Biochemist: How does a nanobody grip a largely helical surface where greasy leucine and methionine side chains lie among arginines, glutamates and an asparagine? It has to cover the former while accommodating the latter.

The target is a phage baseplate protein from Vibrionaceae: MIAIDPESGRTVTGEAALLCRFKKILTTVPTSRAKRREVGNRALSLLGKRQTPTTAMIVQNLTLEALSLPVNGLTEFTATRCQANPTKTGFEVAVYGIWQGRTLTLTGAL

The starting nanobody is: DVQLVESGGGLVQPGGSLRLSCAASESISGIFGLAWYRQGPGEQRELVAVINSNGNTYYADSVKGRFTISRDNAKNMVYLLMSNLRPEDTAVYYCNRLDRGPWGQGTQVTVSS

Computed backbone of the complex, before any changes:
């Protein structure tokens, strides 16, 4: 697996590449165009709403939905559970899953 | 859009049980998340339970241990089994795709002695 680290601009591989791709999908706003509206994470539409337990539950499940879609390019990571915790500006998410036979936790901010 | 039609509501005594059904107009096998919501009198609609296509479930704290969500992809059905019902469970219950698409009319559940 290969990705570009947005902070350094360098190519990364392995788990570092997985994390970079995860963070990109996590923060990609879906477009309104019908044929591209599946790209990204629908959870981003919830960032302007009250950060209640209900909103967190929806954020968790929409993040898992985004990771399950082949168009988002991360189906090699089998996400099993997501936890979203409120922050000042949005949510911090932890996604638990399996990648290449290993249990991993991916973390990122919305 | 997928139409979801709720049924199975009614009047039940506290401590009773009720099973709600949600019939989909299209196949649900390709739908990742399906959910039950409820709205009590004068209240905002709240998420009650979620079931994902991988079988994982999530519940609001107020219903954990009492409610069970399930899905039957072959029958295009989503269910909510409600046990040990309390007066505060009185609401109109809705089935939805995690706030996606139109809301149905819902099904009324009334818990009263």
């Amino acid at each position: 697996m290969i990705a570009i680290d947005p902070e350094s601009g360098r190519t990364v591989t392995g788990e570092a590449a997985l994390l970079c791709r995860f963070k990109k999908i996590l923060t990609t706003v879906p477009t309104s165009r019908a044929k591209r509206r599946e790209v990204g994470n629908r959870a981003l539409s919830l960032l302007g709403k009250r950060q209640t337990p209900t909103t967190a539950m929806i954020v968790q499940n929409l993040t898992l939905e985004a990771l399950s879609l082949p168009v988002n390019g991360l189906t090699e990571f089998t996400a099993t559970r997501c936890q979203a915790n409120p922050t000042k500006t949005g949510f911090e998410v932890a996604v638990y899953g399996i990648w290449q036979g290993r249990t991993l936790t991916l973390t990122g901010a919305l | 859009d997928v139409q979801l039609v709720e049924s199975g509501g009614g009047l039940v005594q506290p401590g009773g049980s009720l099973r709600l059904s949600c019939a989909a107009s299209e196949s649900i096998s390709g739908i990742f998340g399906l959910a039950w919501y409820r709205q009590g009198p004068g209240e905002q609609r709240e998420l009650v339970a979620v079931i994902n296509s991988n079988g994982n479930t999530y519940y609001a704290d107020s219903v954990k241990g009492r409610f069970t969500i399930s899905r039957d992809n072959a029958k295009n059905m989503v269910y909510l089994l409600m046990s040990n019902l309390r007066p505060e469970d009185t609401a109109v219950y809705y089935c939805n795709r995690l706030d996606r698409g139109p809301w149905g009319q819902g099904t009324q559940v009334t818990v009263s002695s």

Structural biologist: Structures and binding effects here are all computed, with no assay behind them. Numbering is sequential along each chain, not by an antibody scheme. Initially, binder Phe32 rests on target Leu64, Glu65 and Ser68, while binder Val50, Asn52, Tyr58 and Leu98 gather around target Asn61. Each variant is made from the best design so far, the template, and compared with it.

Biochemist: What happens with p.Ile31Phe in CDR1 and p.Arg100Tyr in CDR3?

Structural biologist: The variant is far inferior by the score. Binder Ile31 has no stable contact, while Arg100 lies against target Arg42 and near Arg37. Tyrosine removes that like charge, but the variant cannot be placed reliably, so the contacts leave the loss unexplained.

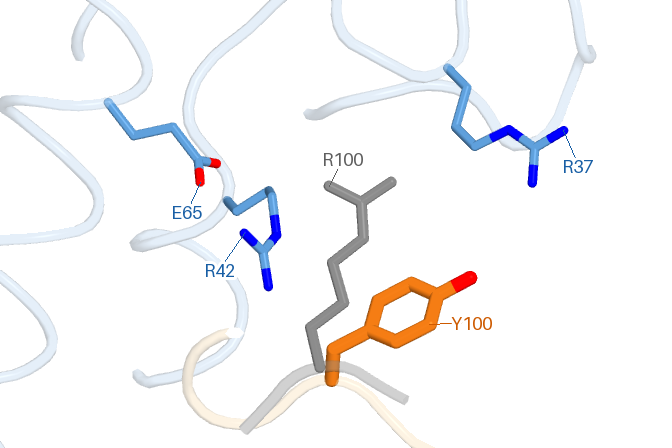
Binder p.Arg100Tyr, with the old side chain gray, the new one orange, and target Arg37, Arg42 and Glu65 blue. Dashes in these pictures mark polar contacts in a single prediction; the text counts only contacts that most of the models share.

Biochemist: And p.Tyr59Ile in CDR2 with p.Leu98Arg in CDR3?

Structural biologist: They are predicted to weaken binding greatly. Binder Tyr59 only grazes target Met57, but Leu98 sits on target Asn61 and Leu62. No dependable pose emerges. A charge may suit that partly nonpolar spot poorly, though neither substitution is isolated.

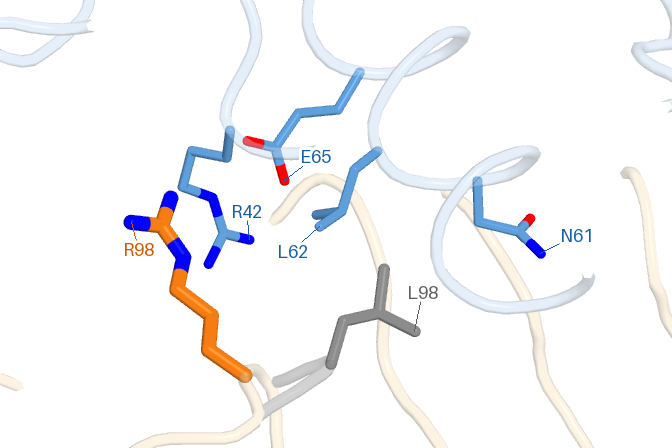
Binder p.Leu98Arg, overlaid on the template's pose, with target Arg42, Asn61, Leu62 and Glu65.

Biochemist: What about p.Asn52Thr and p.Asn54Asp, both in CDR2?

Structural biologist: By the score, they are far inferior. Binder Asn52 hydrogen-bonds to target Asn61, and Asn54 brushes target Ala79. The shorter threonine might not reach that partner, but the variant's placement is too uncertain to tell.

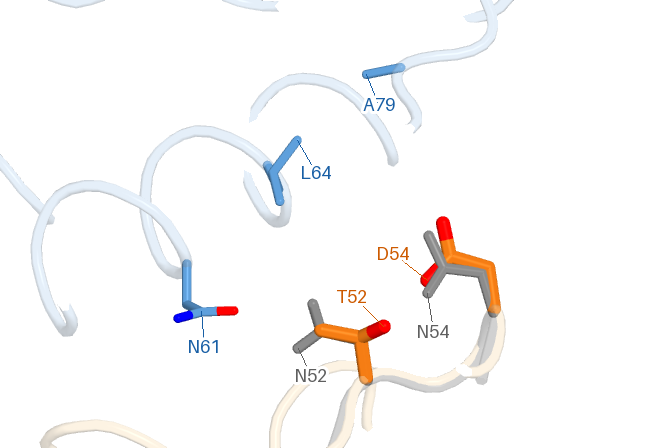
Binder p.Asn52Thr and p.Asn54Asp, overlaid on the template's pose, with target Asn61, Leu64 and Ala79.

Biochemist: How does p.Asp99Gly fare alongside p.Arg100Tyr?

Structural biologist: It is predicted to weaken binding. Binder Asp99 just reaches target Ile58, and Arg100 faces the target's arginines. Their replacements have no trustworthy position. Glycine may loosen CDR3, or tyrosine may fit badly.

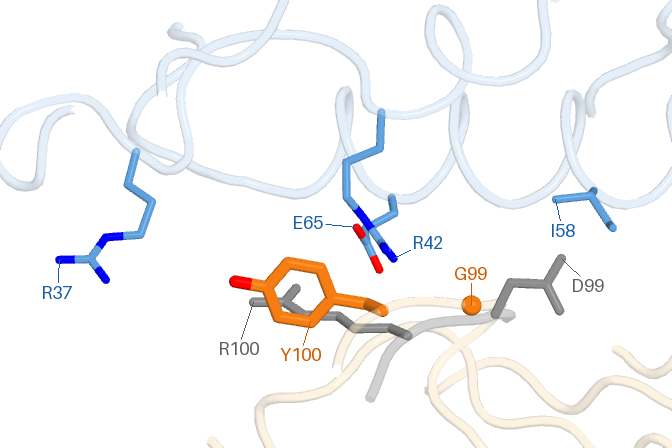
Binder p.Asp99Gly and p.Arg100Tyr with target Arg37, Arg42, Ile58 and Glu65.

Biochemist: Take p.Phe32His in CDR1 with p.Leu98Ala.

Structural biologist: That pair is far inferior by the score. Histidine puts a more polar ring where the binder meets target Leu64, Glu65 and Ser68, and alanine trims the side chain covering target Asn61 and Leu62. Lost nonpolar contact is plausible, although no clear pose confirms it.

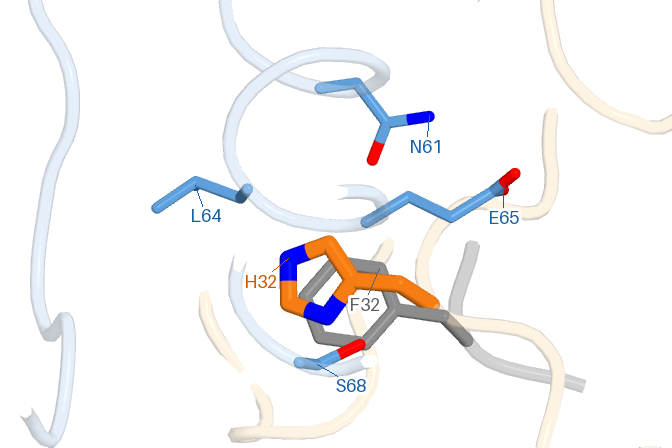
Binder p.Phe32His with target Asn61, Leu64, Glu65 and Ser68.

Biochemist: What do p.Val50Thr and p.Asn56Tyr do in CDR2?

Structural biologist: Binding is predicted to weaken sharply. Binder Val50 leans on target Asn61, and Asn56 hydrogen-bonds to the backbone of target Thr80. With the new arrangement unresolved, either added polarity at 50 or bulk at 56 could be responsible.

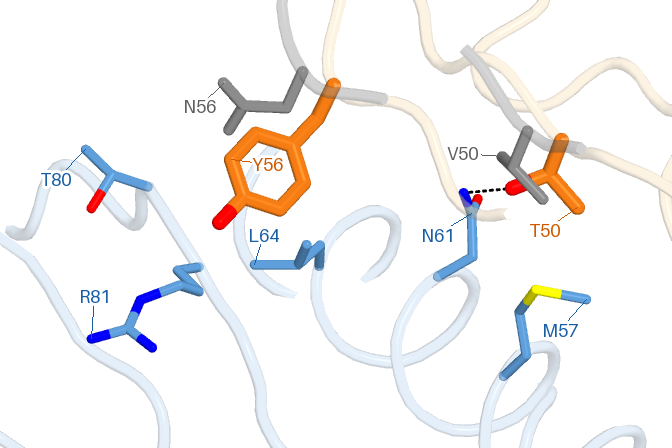
Binder p.Val50Thr and p.Asn56Tyr with target Met57, Asn61, Leu64, Thr80 and Arg81.

Biochemist: And p.Asn56His alone?

Structural biologist: It is inferior by the score, so the starting design remains the template. There is no reliable pose, but I infer that a ring cannot easily reproduce the small amide's bond to the backbone of target Thr80.

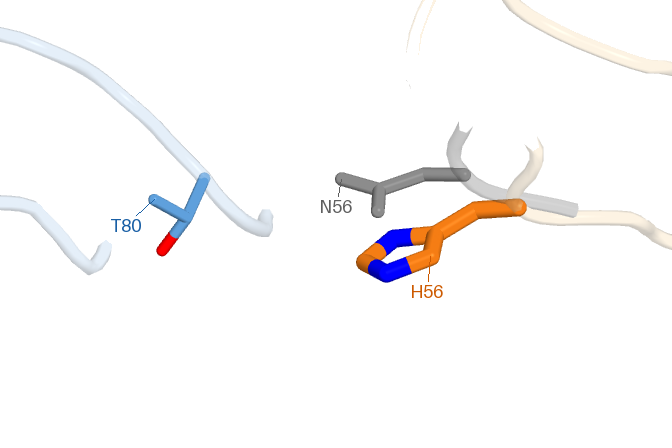
Binder p.Asn56His with target Thr80.

Biochemist: What comes of p.Asn54Thr with p.Arg100Ala?

Structural biologist: This variant is superior by the score and becomes the template. Binder Ala100 only skims target Arg42, and the like charge beside target Arg37 and Arg42 is gone. Binder Thr54 gives up asparagine's faint touch on target Ala79.

The pose also shifts. Binder Val50 moves from target Asn61 to Met57, and binder Leu98 gains target Ile58, while binder Phe32 and framework Leu47 lose target Ser68 and Met57, respectively. Reduced repulsion is a reasonable inference, although the substitutions come together and binder Arg97 now approaches target Arg42.

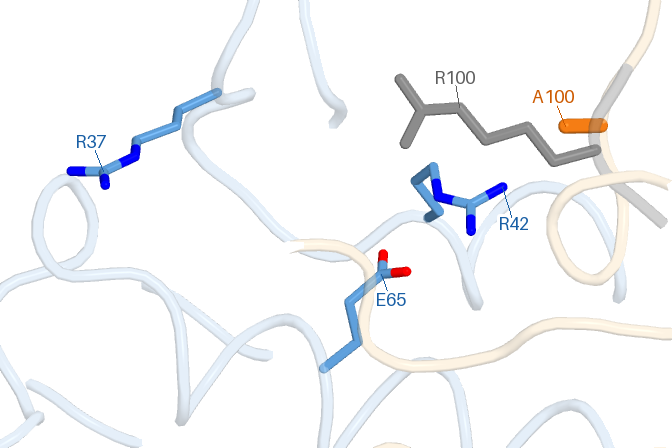
Binder p.Arg100Ala with target Arg37, Arg42 and Glu65.

Biochemist: How about p.Tyr58Trp in CDR2?

Structural biologist: It is predicted to strengthen binding and is carried forward. Binder Tyr58 hydrogen-bonds to the target's own Thr54 and rests on target Met57; tryptophan lies against both. Its broader ring apparently more than repays the lost hydrogen bond.

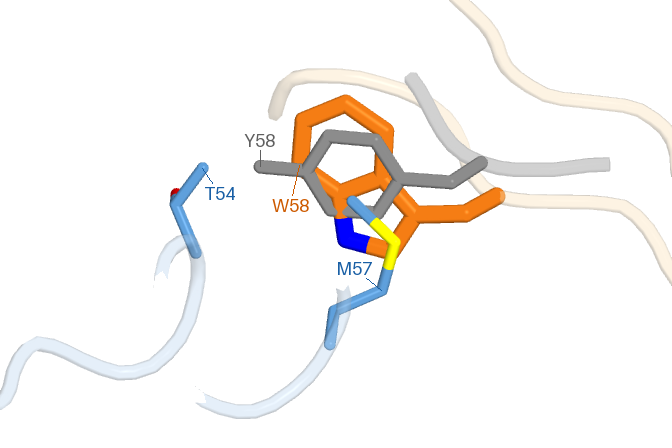
Binder p.Tyr58Trp with target Thr54 and Met57.

Biochemist: What does p.Phe32Leu do?

Structural biologist: It is far inferior by the score. In this template, binder Phe32 spans target Asn61, Leu64 and Glu65, whereas the leucine variant has no convincing placement. Hydrophobicity alone seems insufficient, so the flat ring may matter in this pose.

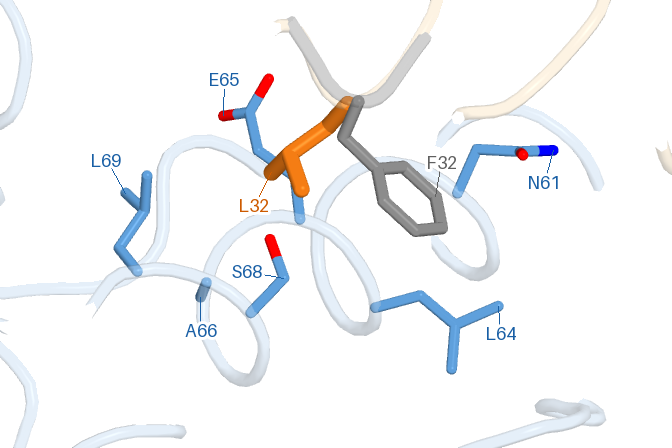
Binder p.Phe32Leu, overlaid on the template's pose, with target residues including Asn61, Leu64 and Glu65.

Biochemist: And p.Arg97Val with p.Asp99Pro in CDR3?

Structural biologist: Together they are predicted to weaken binding greatly. Binder Arg97 has no persistent partner here, but Asp99 touches target Ile58 and Leu62 and makes a backbone hydrogen bond to target Arg42. Proline restricts the backbone and lacks an amide hydrogen, so it could disturb this arrangement, though the resulting pose is uncertain.

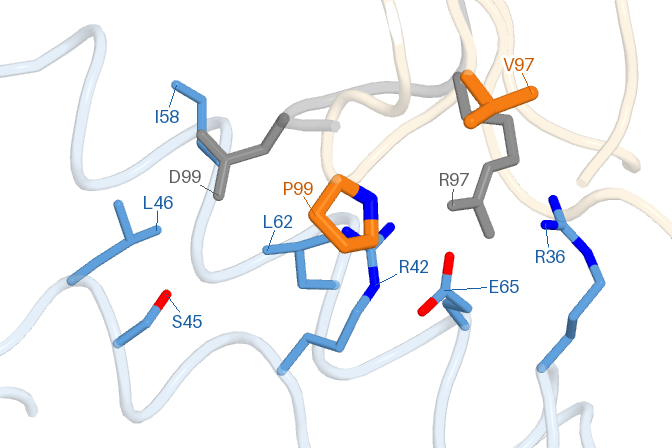
Binder p.Arg97Val and p.Asp99Pro, overlaid on the template's pose, with target residues including Arg42, Ile58, Leu62 and Glu65.

Biochemist: What about p.Phe32Pro with p.Arg97Phe?

Structural biologist: By the score, the variant is far inferior. It removes the ring covering target Asn61, Leu64 and Glu65, while binder Arg97 has no steady contact to lose. That makes position 32 suspect, but without a credible pose I cannot separate the two.

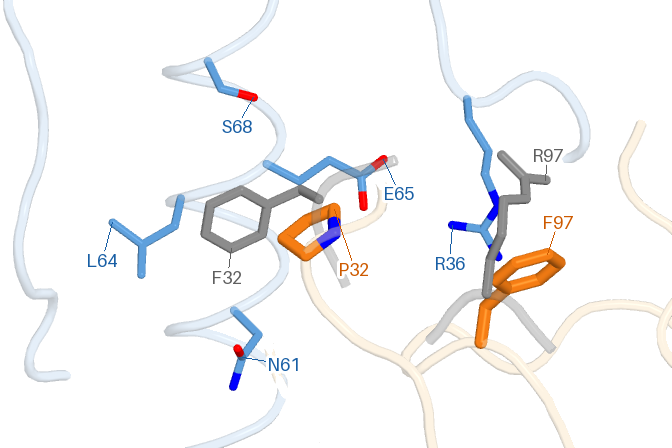
Binder p.Phe32Pro and p.Arg97Phe with target Arg36, Asn61, Leu64, Glu65 and Ser68.

Biochemist: Take p.Phe32Asp with p.Asn56Asp.

Structural biologist: Predicted binding is about unchanged, and the template stays. The nanobody adopts a different pose, with Asp32 hydrogen-bonding to target Thr54, away from the phenylalanine's patch. Binder Asp56 loses asparagine's light touch on target Thr80. The tie therefore does not show that aspartate can do the ring's job.

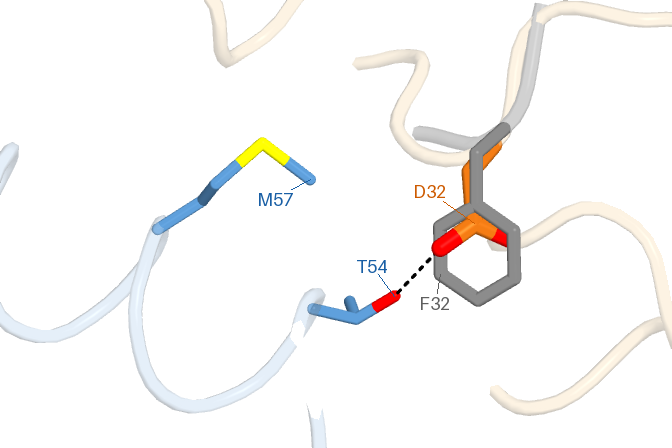
Binder p.Phe32Asp, with the template laid onto the new pose, beside target Thr54 and Met57.

Biochemist: How does p.Val50Ile fare?

Structural biologist: It is inferior by the score. Binder Val50 sits against target Met57, whereas isoleucine only brushes Met57 and Asn61. The extra carbon seems to fit less snugly in this template.

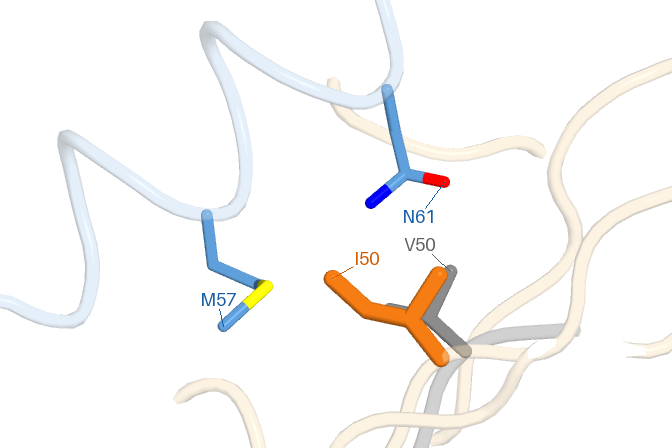
Binder p.Val50Ile with target Met57 and Asn61.

Biochemist: What happens with p.Ile31Phe and p.Gly33Ala in CDR1?

Structural biologist: They are predicted to strengthen binding, and both enter the template. Neither old residue has a stable contact. Now binder Phe31 lies across target Ser68, Leu69 and Pro70, with a backbone hydrogen bond to Ser68, while binder Ala33 bonds through its backbone to target Glu65. The ring may add nonpolar coverage while alanine steadies the loop. Phe31 also appears in the far inferior variant with Tyr100, so context seems to matter.

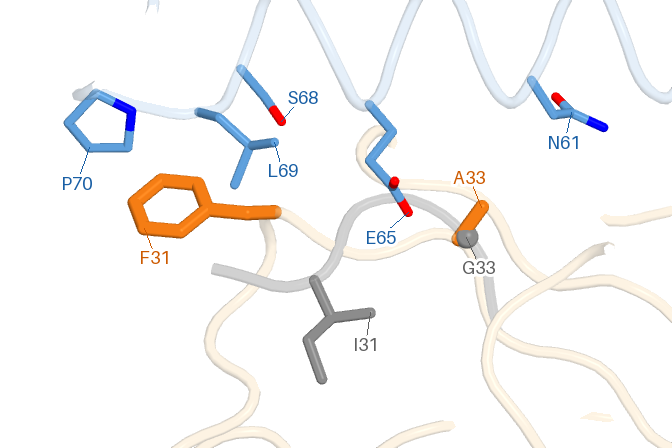
Binder p.Ile31Phe and p.Gly33Ala, with the template laid onto the new pose, beside target Asn61, Glu65, Ser68, Leu69 and Pro70.

Biochemist: And p.Ala33Leu?

Structural biologist: That is far inferior by the score. The backbone bond to target Glu65 holds binder Ala33 close to the helix, probably leaving too little room for leucine. The variant has no reliable pose to confirm this.

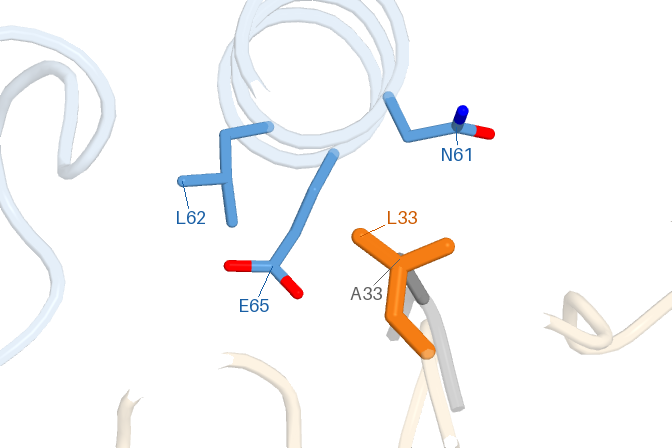
Binder p.Ala33Leu with target Asn61, Leu62 and Glu65.

Biochemist: What about p.Val50Ile together with p.Thr54Val?

Structural biologist: The pair is superior by the score and is kept. Before and after, binder position 50 contacts target Met57 and position 54 contacts target Thr80. The gains lie elsewhere: binder Ile28 meets target Leu69, and binder Ser53 hydrogen-bonds to target Ser68 and the backbone of target Leu64. Exchanging threonine's hydroxyl for a methyl may help CDR2 settle. However, the template has changed since isoleucine alone was inferior, so neither substitution can take the credit.

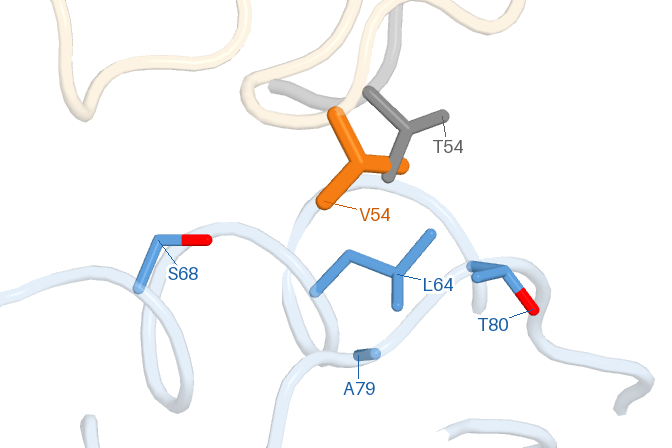
Binder p.Thr54Val with target Leu64, Ser68, Ala79 and Thr80.

Biochemist: Which design is best overall?

Structural biologist: That one, which is far superior to the start by the score and has a confidently predicted interface. It carries p.Ile31Phe, p.Gly33Ala, p.Val50Ile, p.Asn54Val, p.Tyr58Trp and p.Arg100Ala.

Its sequence is: DVQLVESGGGLVQPGGSLRLSCAASESISGFFALAWYRQGPGEQRELVAIINSVGNTWYADSVKGRFTISRDNAKNMVYLLMSNLRPEDTAVYYCNRLDAGPWGQGTQVTVSS

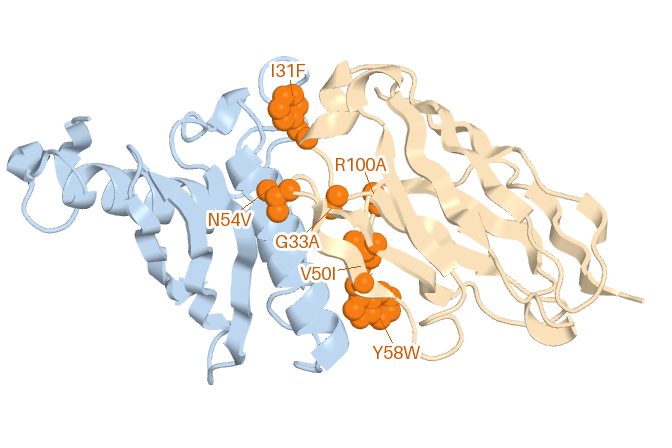
The whole final complex, with the target pale blue, the binder pale orange and side chains that differ from the start as orange spheres.

Biochemist: So what does this target want from a binder?

Structural biologist: The predictions favor nonpolar coverage along the helix, with aromatic rings at both ends. Binder Trp58 and Ile50 cover target Met57, binder Phe31 covers target Ser68 through Pro70, and binder Phe32 meets target Glu38, Glu65 and Leu69. Between them, binder Leu98 rests on target Ile58, Asn61 and Leu62, while to the side binder Val54 touches target Thr80.

They also favor compact hydrogen-bonding residues: binder Asn52 for target Asn61, Ser53 for target Leu64 and Ser68, Asn56 for the target's Thr80 backbone, and a small Ala33 whose backbone reaches target Glu65. In the charged region, the binder's backbone at 98 and 99 bonds to target Arg42. Binder Asp1 forms a salt bridge with target Arg37, and binder Arg97 pairs with target Glu38 and Glu65, despite lying near Arg42. Position 100 appears best small and neutral.

The predictions argue against bulk at binder position 33, rings at 56 and, in this pose, losing the phenylalanine at 32. With less certainty, because those substitutions come in pairs, they also disfavor replacing Asn52 or Leu98, glycine or proline at 99, and arginine or tyrosine at 100.